Designing a nanobody against a YkuS family protein

The target was a YkuS family protein from Negativicutes, and the sequence used may represent one domain of it. The binder was a nanobody of 120 residues, numbered sequentially along its chain rather than by an antibody scheme.

Target sequence: MRLISVETGLNEVKAHLKNCGYEVVDMGQCFRPVEATVYTGERSGATYSARSAENTVLVNAAGLTPEQVATELADKI

Starting nanobody: EVQLVESGGGLVQPGGSLTLSCAASGFTVSTWLMAWYRQAPGKKRELVAGVRRDGITKYMDSVKGRFTISRDNAKNSVYLQMNSLRAEDTAVYYCAAWEYEGDIQIAYYWGQGTLVTVSS

Predicted starting complex, target first:
Amino acid sequence: MRLISVETGLNEVKAHLKNCGYEVVDMGQCFRPVEATVYTGERSGATYSARSAENTVLVNAAGLTPEQVATELADKI
Amino acid sequence: EVQLVESGGGLVQPGGSLTLSCAASGFTVSTWLMAWYRQAPGKKRELVAGVRRDGITKYMDSVKGRFTISRDNAKNSVYLQMNSLRAEDTAVYYCAAWEYEGDIQIAYYWGQGTLVTVSS
Repeated sequence: MRLISVETGLNEVKAHLKNCGYEVVDMGQCFRPVEATVYTGERSGATYSARSAENTVLVNAAGLTPEQVATELADKI
Repeated sequence: EVQLVESGGGLVQPGGSLTLSCAASGFTVSTWLMAWYRQAPGKKRELVAGVRRDGITKYMDSVKGRFTISRDNAKNSVYLQMNSLRAEDTAVYYCAAWEYEGDIQIAYYWGQGTLVTVSS
């Protein structure tokens, strides 16, 4: 089962991803490697582009439906 | 560049003790979530012990009371003190780190691993 970290408060996104077969945890409370992190908000674009030795995919859920988040996850992981 | 370098593994008899070290560079260990994992042959990698940014520790049930995770900010290192070692503790031990931007966990990193063998 693929492990996804999701921002606290994105309850519809969490529920949808669980229904898709993902295991979902809240951000910052898990000692397990996650395949992706789903969050909202603006990020500095320069901080994500050349991460060595990491396997975490970032998905910004702002402006997306839970279904669109799941699609982007499937495309990226 | 983030790097994690484990050391301190070796051969030890049952009931013995060993201290593993994880020297970190490229970040400050107290600002990230740090952990030790282990992987025995034919088994999946499993969490052994972790320490949160706020200092709260977690241990797998089988090592509670025997293992202690700690941080040393002056040396930018994380340690695993292993006491009362058993044959089932035999594994490659990996240092792991989770990078944060604010409250968002954005990446994770593994070290190369250090082998611990518990055998008479």

The site on the target took in a loop from Met27 to Glu35, the strand residues Thr37, Tyr39 and Leu58, and loop residues between Arg43 and Thr56. Nothing here was measured; every structure and outcome is a prediction. Each round applied its substitutions to the baseline, meaning the best design up to that point. The first baseline was the starting nanobody, which could not be placed reliably on the target.

Round 1 combined Leu33→Tyr in CDR1 with Ile106→Trp in CDR3: a worse predicted binder. Both replaced aliphatic side chains with larger aromatic ones. The variant had no dependable position on the target either, so no contact could explain the result, and it was discarded.

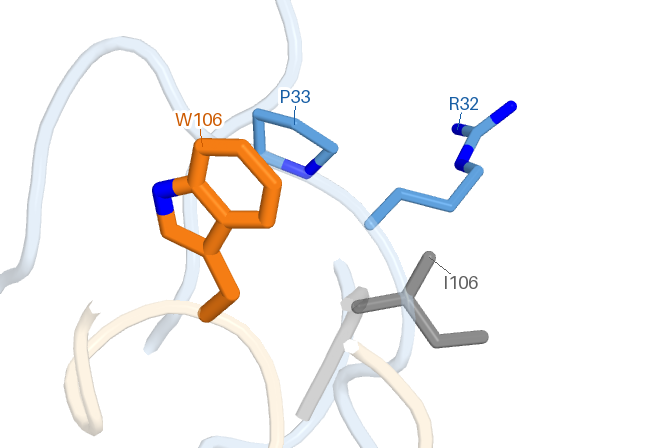
Ile106→Trp near target Arg32 and Pro33, with the earlier binder overlaid on the new pose, the old side chain gray, the new one orange and target residues blue. Here and below, any dashes link polar atoms that lie close in one sampled model; the discussion ignores those that don't recur across predictions.

In round 2, Gly50→Arg in CDR2 and Trp98→Tyr in CDR3 seemed to hurt predicted binding. One added a long, positive side chain where there had been none, and the other made an aromatic residue smaller. The binding mode stayed uncertain, and neither was kept.

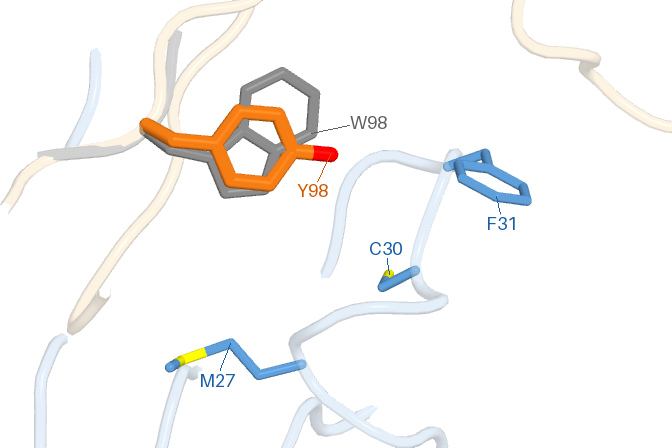
Trp98→Tyr near target Met27, Cys30 and Phe31, with the earlier binder overlaid on the new pose.

With Ala107→Val and Tyr109→Phe in round 3, computed binding suffered. Making this part of CDR3 more hydrophobic did not produce a well-defined complex, and the baseline stood.

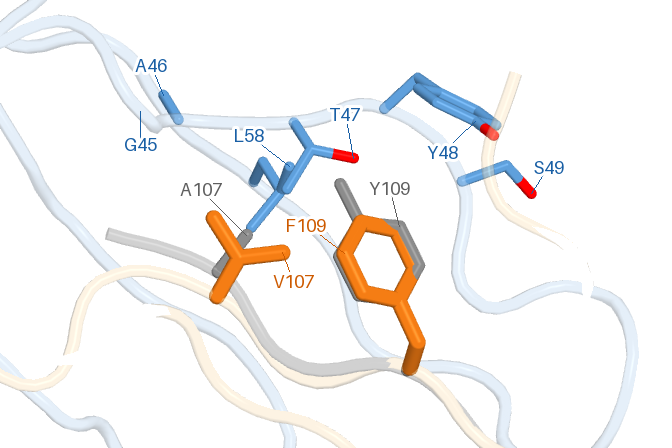
Tyr109→Phe and Ala107→Val near target Gly45 to Ser49 and Leu58, with the earlier binder overlaid on the new pose.

Under round 4's Trp98→Met and Tyr108→Ala, predicted binding was impaired. The pair removed two aromatic side chains from CDR3, but without a trustworthy structure the loss could not be traced to either. The variant was dropped.

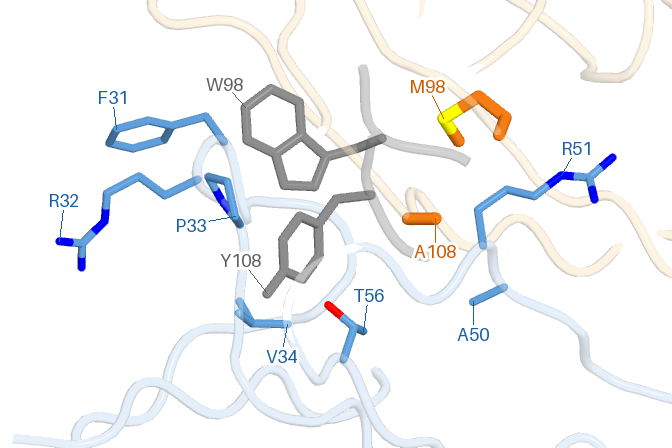
Tyr108→Ala and Trp98→Met with target Phe31 to Val34, Ala50, Arg51 and Thr56.

In round 5, modeling suggested that Gly50→Lys and Tyr100→Arg loosened binding relative to the baseline. Extra positive charge in CDR2 and CDR3 left the nanobody's placement unresolved, and both substitutions were set aside.

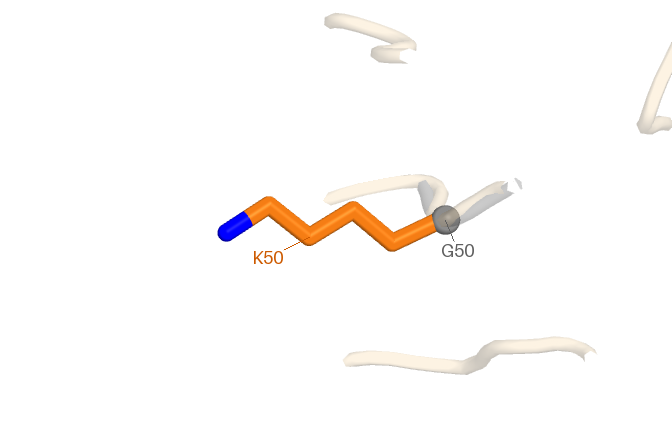
Gly50→Lys, with the earlier binder overlaid on the new pose and no target residue near enough to draw.

Round 6 brought Gln105→Asp, Ala107→Arg and Tyr108→Leu: a weaker binder by prediction. CDR3 gained two opposite charges and traded a ring for an aliphatic side chain. No credible interface emerged, and the baseline was unchanged.

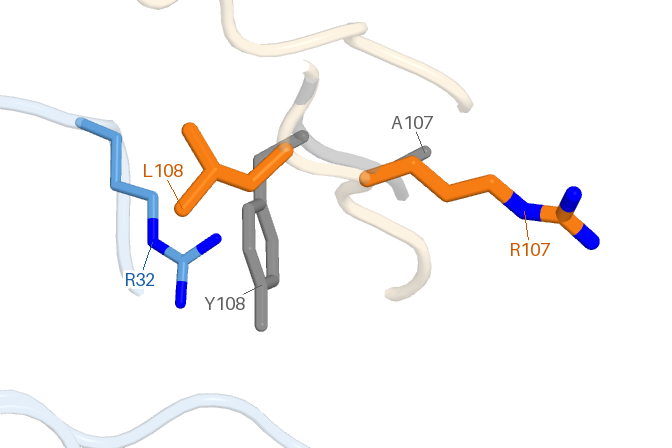
Tyr108→Leu and Ala107→Arg near target Arg32, with the earlier binder overlaid on the new pose.

Round 7's Gly50→Lys, Asp103→Arg and Tyr108→Pro appeared to hurt modeled binding. They made the nanobody more positive and, through proline, removed a backbone hydrogen-bond donor from CDR3. The complex was too uncertain to show which mattered, and none was retained.

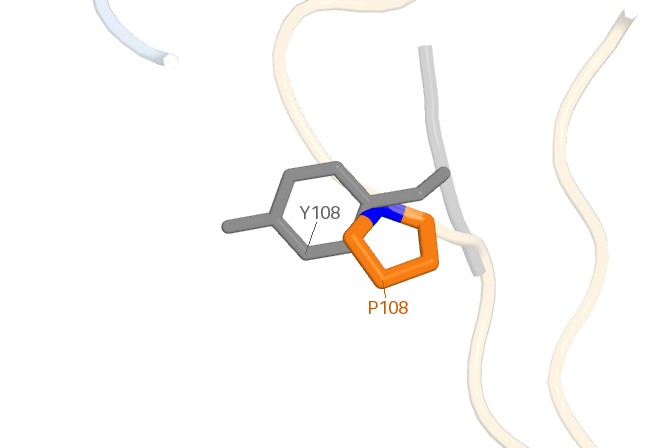
Tyr108→Pro, with the earlier binder overlaid on the new pose and no target residue within drawing range.

With Glu99→Ser, Ala107→Gly and Tyr108→Arg in round 8, expected binding suffered. A more positive and probably more flexible CDR3 still found no settled position, so the starting design remained the baseline.

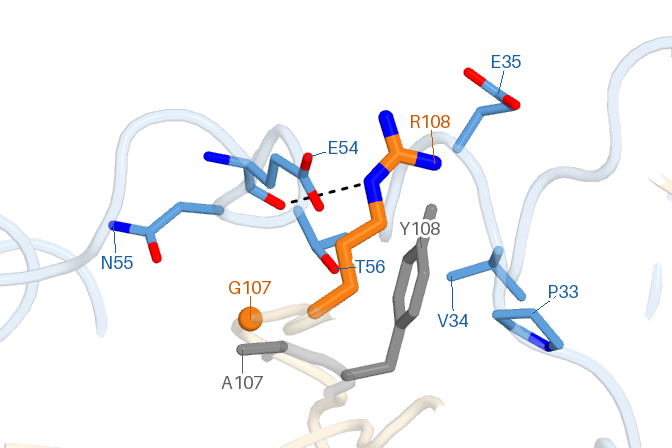
Tyr108→Arg and Ala107→Gly with target Pro33 to Glu35 and Glu54 to Thr56.

Under Ile104→Pro and Ile106→Val in round 9, computed binding was impaired. Both trimmed hydrophobic side chains in CDR3, and proline also constrained the backbone. There were no reliable contacts to interpret, and the pair was rejected.

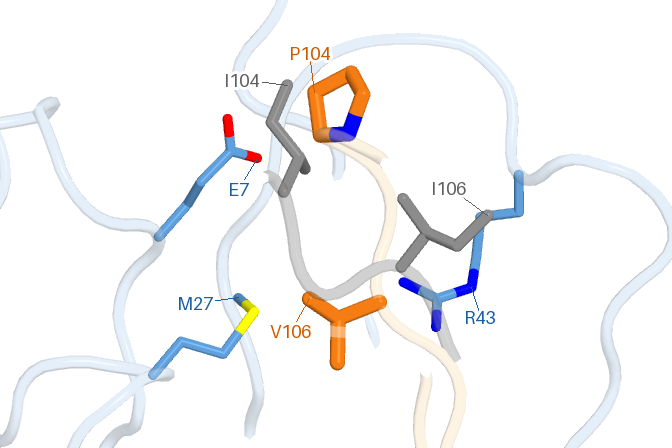
Ile106→Val and Ile104→Pro near target Glu7, Met27 and Arg43, with the earlier binder overlaid on the new pose.

In round 10, the modeled complex suggested that Ile106→Leu and Tyr108→Ile tightened binding. The nanobody now took a defined position. Its Leu106 hydrogen-bonded through the backbone to target Thr56, while its Ile108 rested against target Pro33 and made a backbone-to-backbone hydrogen bond with target Glu54. Such bonds require no particular side chain, so the new residues probably helped through shape, letting CDR3 lie along the target's main chain. Their contributions could not be separated, and both were carried forward.

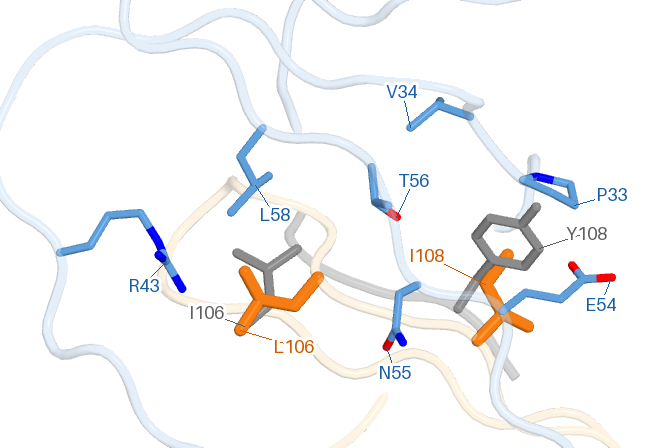
Tyr108→Ile and Ile106→Leu with target Pro33, Val34, Glu54 to Thr56 and Leu58.

Round 11 tried Trp32→Phe, Leu33→Ile and Glu101→Arg: a far worse predicted binder. In the baseline's CDR1, Trp32 had no consistent contact, but Leu33 lay against target Gln29, Cys30 and Phe31. In CDR3, Glu101 formed a salt bridge with target Arg43 and hydrogen bonds with target Ser44. The variant lost its defined placement and was discarded. Putting one arginine opposite another was a plausible cause, though the altered branching at binder position 33 may have contributed.

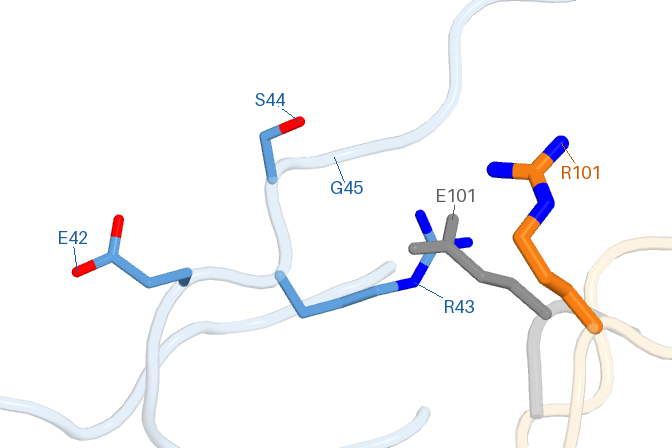
Glu101→Arg with target Glu42, Arg43, Ser44 and Gly45.

Round 12's Leu33→Trp, Ile108→Met and Tyr109→Val seemed to hurt predicted binding. The binder's Trp33 and Met108 kept their predecessors' contacts, whereas Val109 only grazed target Glu54 in place of tyrosine's packing against target Ala53. Elsewhere, binder Glu1 lost a salt bridge to target Arg51, and binder Ala35 and Glu101 stopped packing against target Phe31 and Arg43, respectively. The cost may therefore have been spread across the interface. The baseline stood.

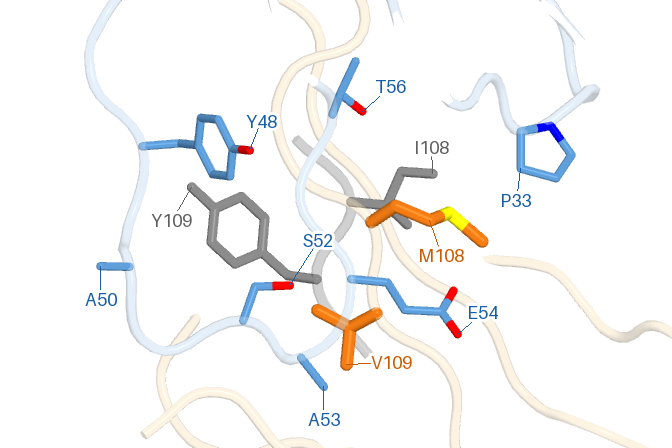
Ile108→Met and Tyr109→Val with target Pro33, Tyr48, Ala53, Glu54 and Thr56.

With Ala107→Asn and Tyr109→Ile in round 13, predicted binding improved. Like the alanine before it, binder Asn107 only brushed the target around Glu54 and Asn55, and Ile109 gave up the contact with target Ala53. Binder Glu99 gained a hydrogen bond to target Ser49 and binder Gln105 settled against target Pro33, while binder Glu101 lost its packing on target Arg43 and its hydrogen bonds to target Ser44. These mixed changes did not clearly explain the gain. Both substitutions joined the baseline.

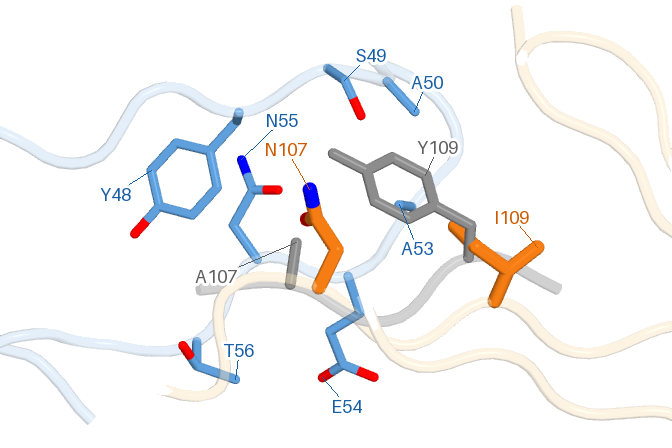
Ala107→Asn and Tyr109→Ile with target Tyr48 to Ala50 and Ala53 to Thr56.

Under round 14's Arg53→Ile, Trp98→Met and Ile108→Phe, computed binding was improved. The nanobody shifted, and its Phe108 covered target Arg32 as well as Pro33. Binder Met98 kept tryptophan's contact with target Phe31 but not with Arg32, and Ile53 in CDR2 gave up a hydrogen bond to target Gln29. Binder Glu101 gained packing against target Tyr48, while the new contacts of binder Glu99 and Gln105 disappeared. Aromatic rings sit well against proline and the stem of arginine, which made Phe108 a plausible contributor, although it was not tested alone. All three were kept.

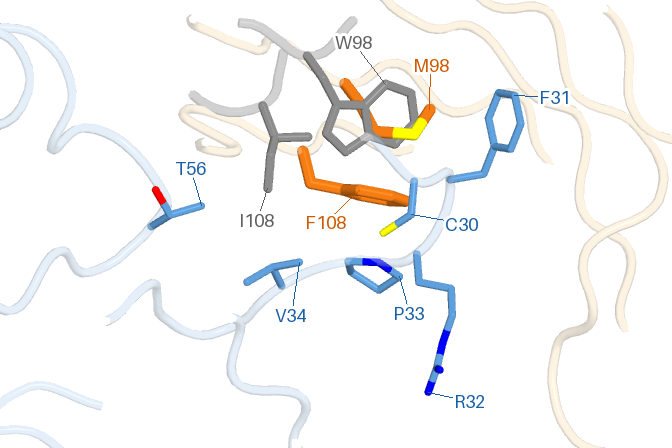
Ile108→Phe and Trp98→Met with target Cys30 to Val34 and Thr56.

In round 15, the model suggested that Gly50→Asn, Glu101→Met and Gly102→Gln greatly loosened binding. Binder Glu101 had by then been paired with target Arg51, and neutral methionine lost both that salt bridge and the contact with target Tyr48. The backbone hydrogen bond at binder position 102 moved from target Gln29 to Arg43. Binder Asn50, like glycine, only skimmed target Phe31, but the nanobody moved, and its Leu33, Ala35 and Tyr37 each lost a contact with target Gln29 or Phe31. The missing charge pair and the disturbed loop contacts probably both counted, and the variant was dropped.

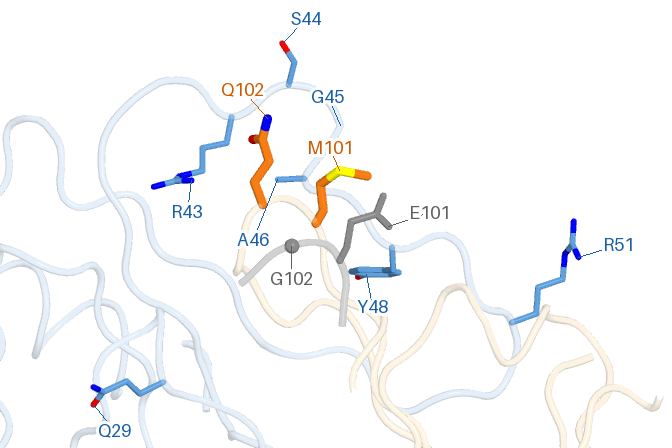
Glu101→Met and Gly102→Gln with target Gln29, Arg43 to Ala46, Tyr48 and Arg51.

Round 16 paired Tyr100→Leu with Ile104→Asp: a much weaker binder by prediction. Binder Tyr100 had leaned on target Gln29 and hydrogen-bonded to the backbone of target Cys30, a bond that leucine's side chain cannot make. Binder Ile104 had nestled against target Met27, Thr37 and Tyr48, an uncharged patch where burying a carboxylate would probably be costly. The variant could no longer be placed with confidence and was rejected.

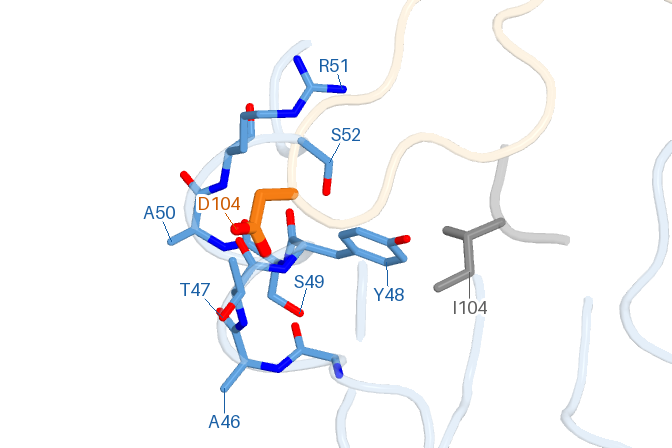
Ile104→Asp near target Gly45 to Ser52, with the variant overlaid on the earlier design's pose.

Round 17's Gly50→Trp and Phe108→Ile appeared to hurt predicted binding severely. The complex again became ill-defined. The pair removed the binder ring that had covered target Arg32 and Pro33, and put a bulky indole where glycine had sat just within reach of target Phe31. Since Ile108 had supported a defined complex earlier, crowding at position 50 seemed the likelier cause of the collapse. Neither was kept.

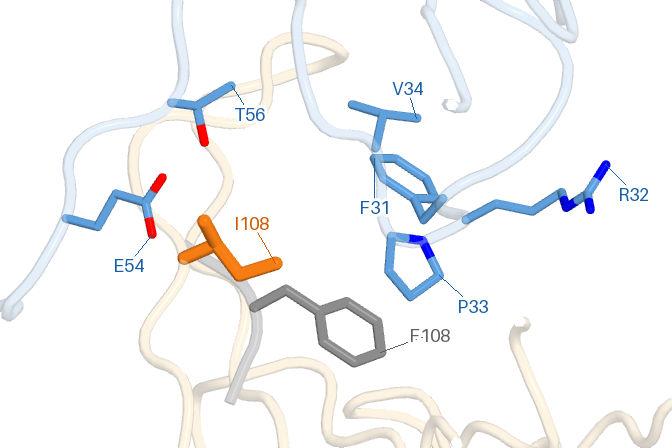
Phe108→Ile with target Phe31 to Val34, Glu54 and Thr56.

With Leu33→Tyr, Tyr100→Val and Leu106→Tyr in round 18, modeled binding suffered heavily. Where Leu106 had been making only light contact, binder Tyr106 packed against target Arg51 and Leu58 and formed backbone hydrogen bonds with target Thr56. However, binder Tyr33 reached only Phe31 of leucine's former target partners, Val100 had no lasting contact, and Gly102 lost its hydrogen bond to target Gln29. Letting go of target Gln29 and Cys30 apparently outweighed the gains, which included new contacts with target Gly28 and Pro33. The baseline was unchanged.

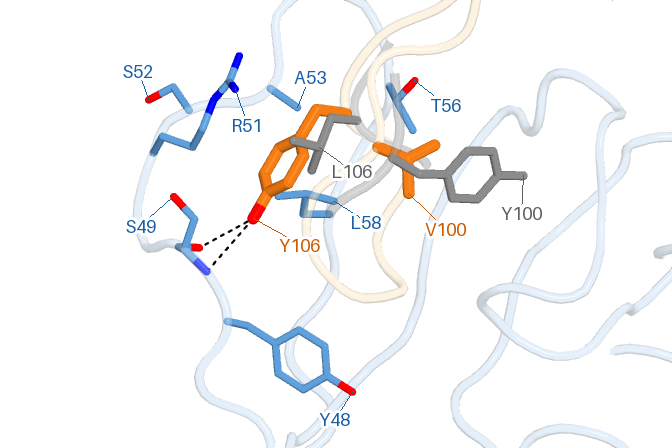
Leu106→Tyr and Tyr100→Val with target Tyr48, Arg51, Thr56 and Leu58.

Under Thr31→Asn and Leu106→Thr in round 19, predicted binding was improved. Position 31 in CDR1 made no consistent contact before or after, while the smaller Thr106 packed against target Leu58. Binder Val2 and Met98 gained contacts with target Arg51 and Pro33, respectively. Against this, hydrogen bonds to target Asn55 and Thr56 and packing on target Tyr48 were lost, and binder Glu99 came near the similarly charged target Glu54. Threonine's preference for an extended backbone may have suited this stretch of CDR3, but its effect was not isolated. Both substitutions were retained.

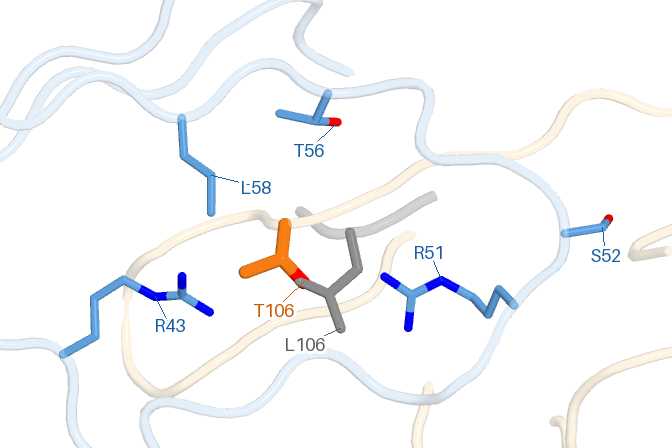
Leu106→Thr with target Arg43, Arg51, Ser52, Thr56 and Leu58.

The round 19 design was the best overall, with a confidently modeled interface and far better predicted binding than the start. It carried Thr31→Asn, Arg53→Ile, Trp98→Met, Ile106→Thr, Ala107→Asn, Tyr108→Phe and Tyr109→Ile.

Final nanobody: EVQLVESGGGLVQPGGSLTLSCAASGFTVSNWLMAWYRQAPGKKRELVAGVRIDGITKYMDSVKGRFTISRDNAKNSVYLQMNSLRAEDTAVYYCAAMEYEGDIQTNFIWGQGTLVTVSS

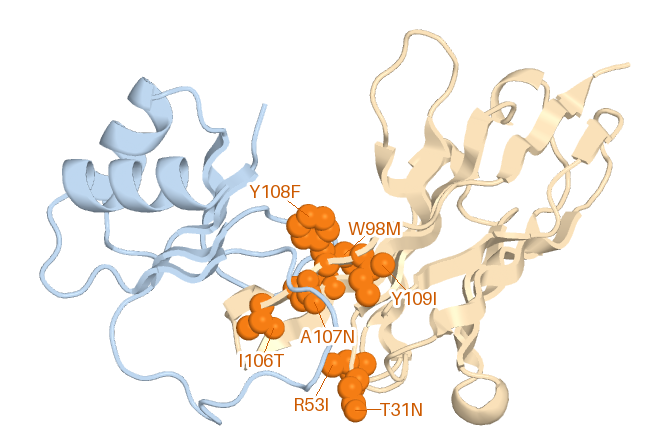
The whole final complex, with the target pale blue, the binder pale orange and side chains that differ from the start as orange spheres.

The predictions favored a binder that enclosed target Phe31 and Pro33 with largely hydrophobic surface. Binder Leu33, Ala35, Leu47, Arg52, Lys58 and Met98 gathered around the phenylalanine, and binder Tyr37, Met98, Gln105, Phe108 and Trp110 around the proline. They also favored a CDR3 running along target Ala53 to Leu58, with a compact threonine at 106, a hydrogen-bonding asparagine at 107 and a nonpolar ring at 108. In the rest of that loop, the preferred residues were a tyrosine at 100 to hydrogen-bond with the backbone of target Gly28 and Cys30, a hydrophobic side chain at 104 against target Met27, Thr37 and Tyr39, and acids at 99 and 101 facing target Arg51 and Arg43.

The predictions disfavored variants that added a side chain at binder Gly50, replaced binder Leu33 or Tyr100, removed the acid at 101 or put one at 104. Because substitutions always came in groups, each of these preferences is an inference, and context mattered: Trp98→Met appeared in both a rejected variant and the best design.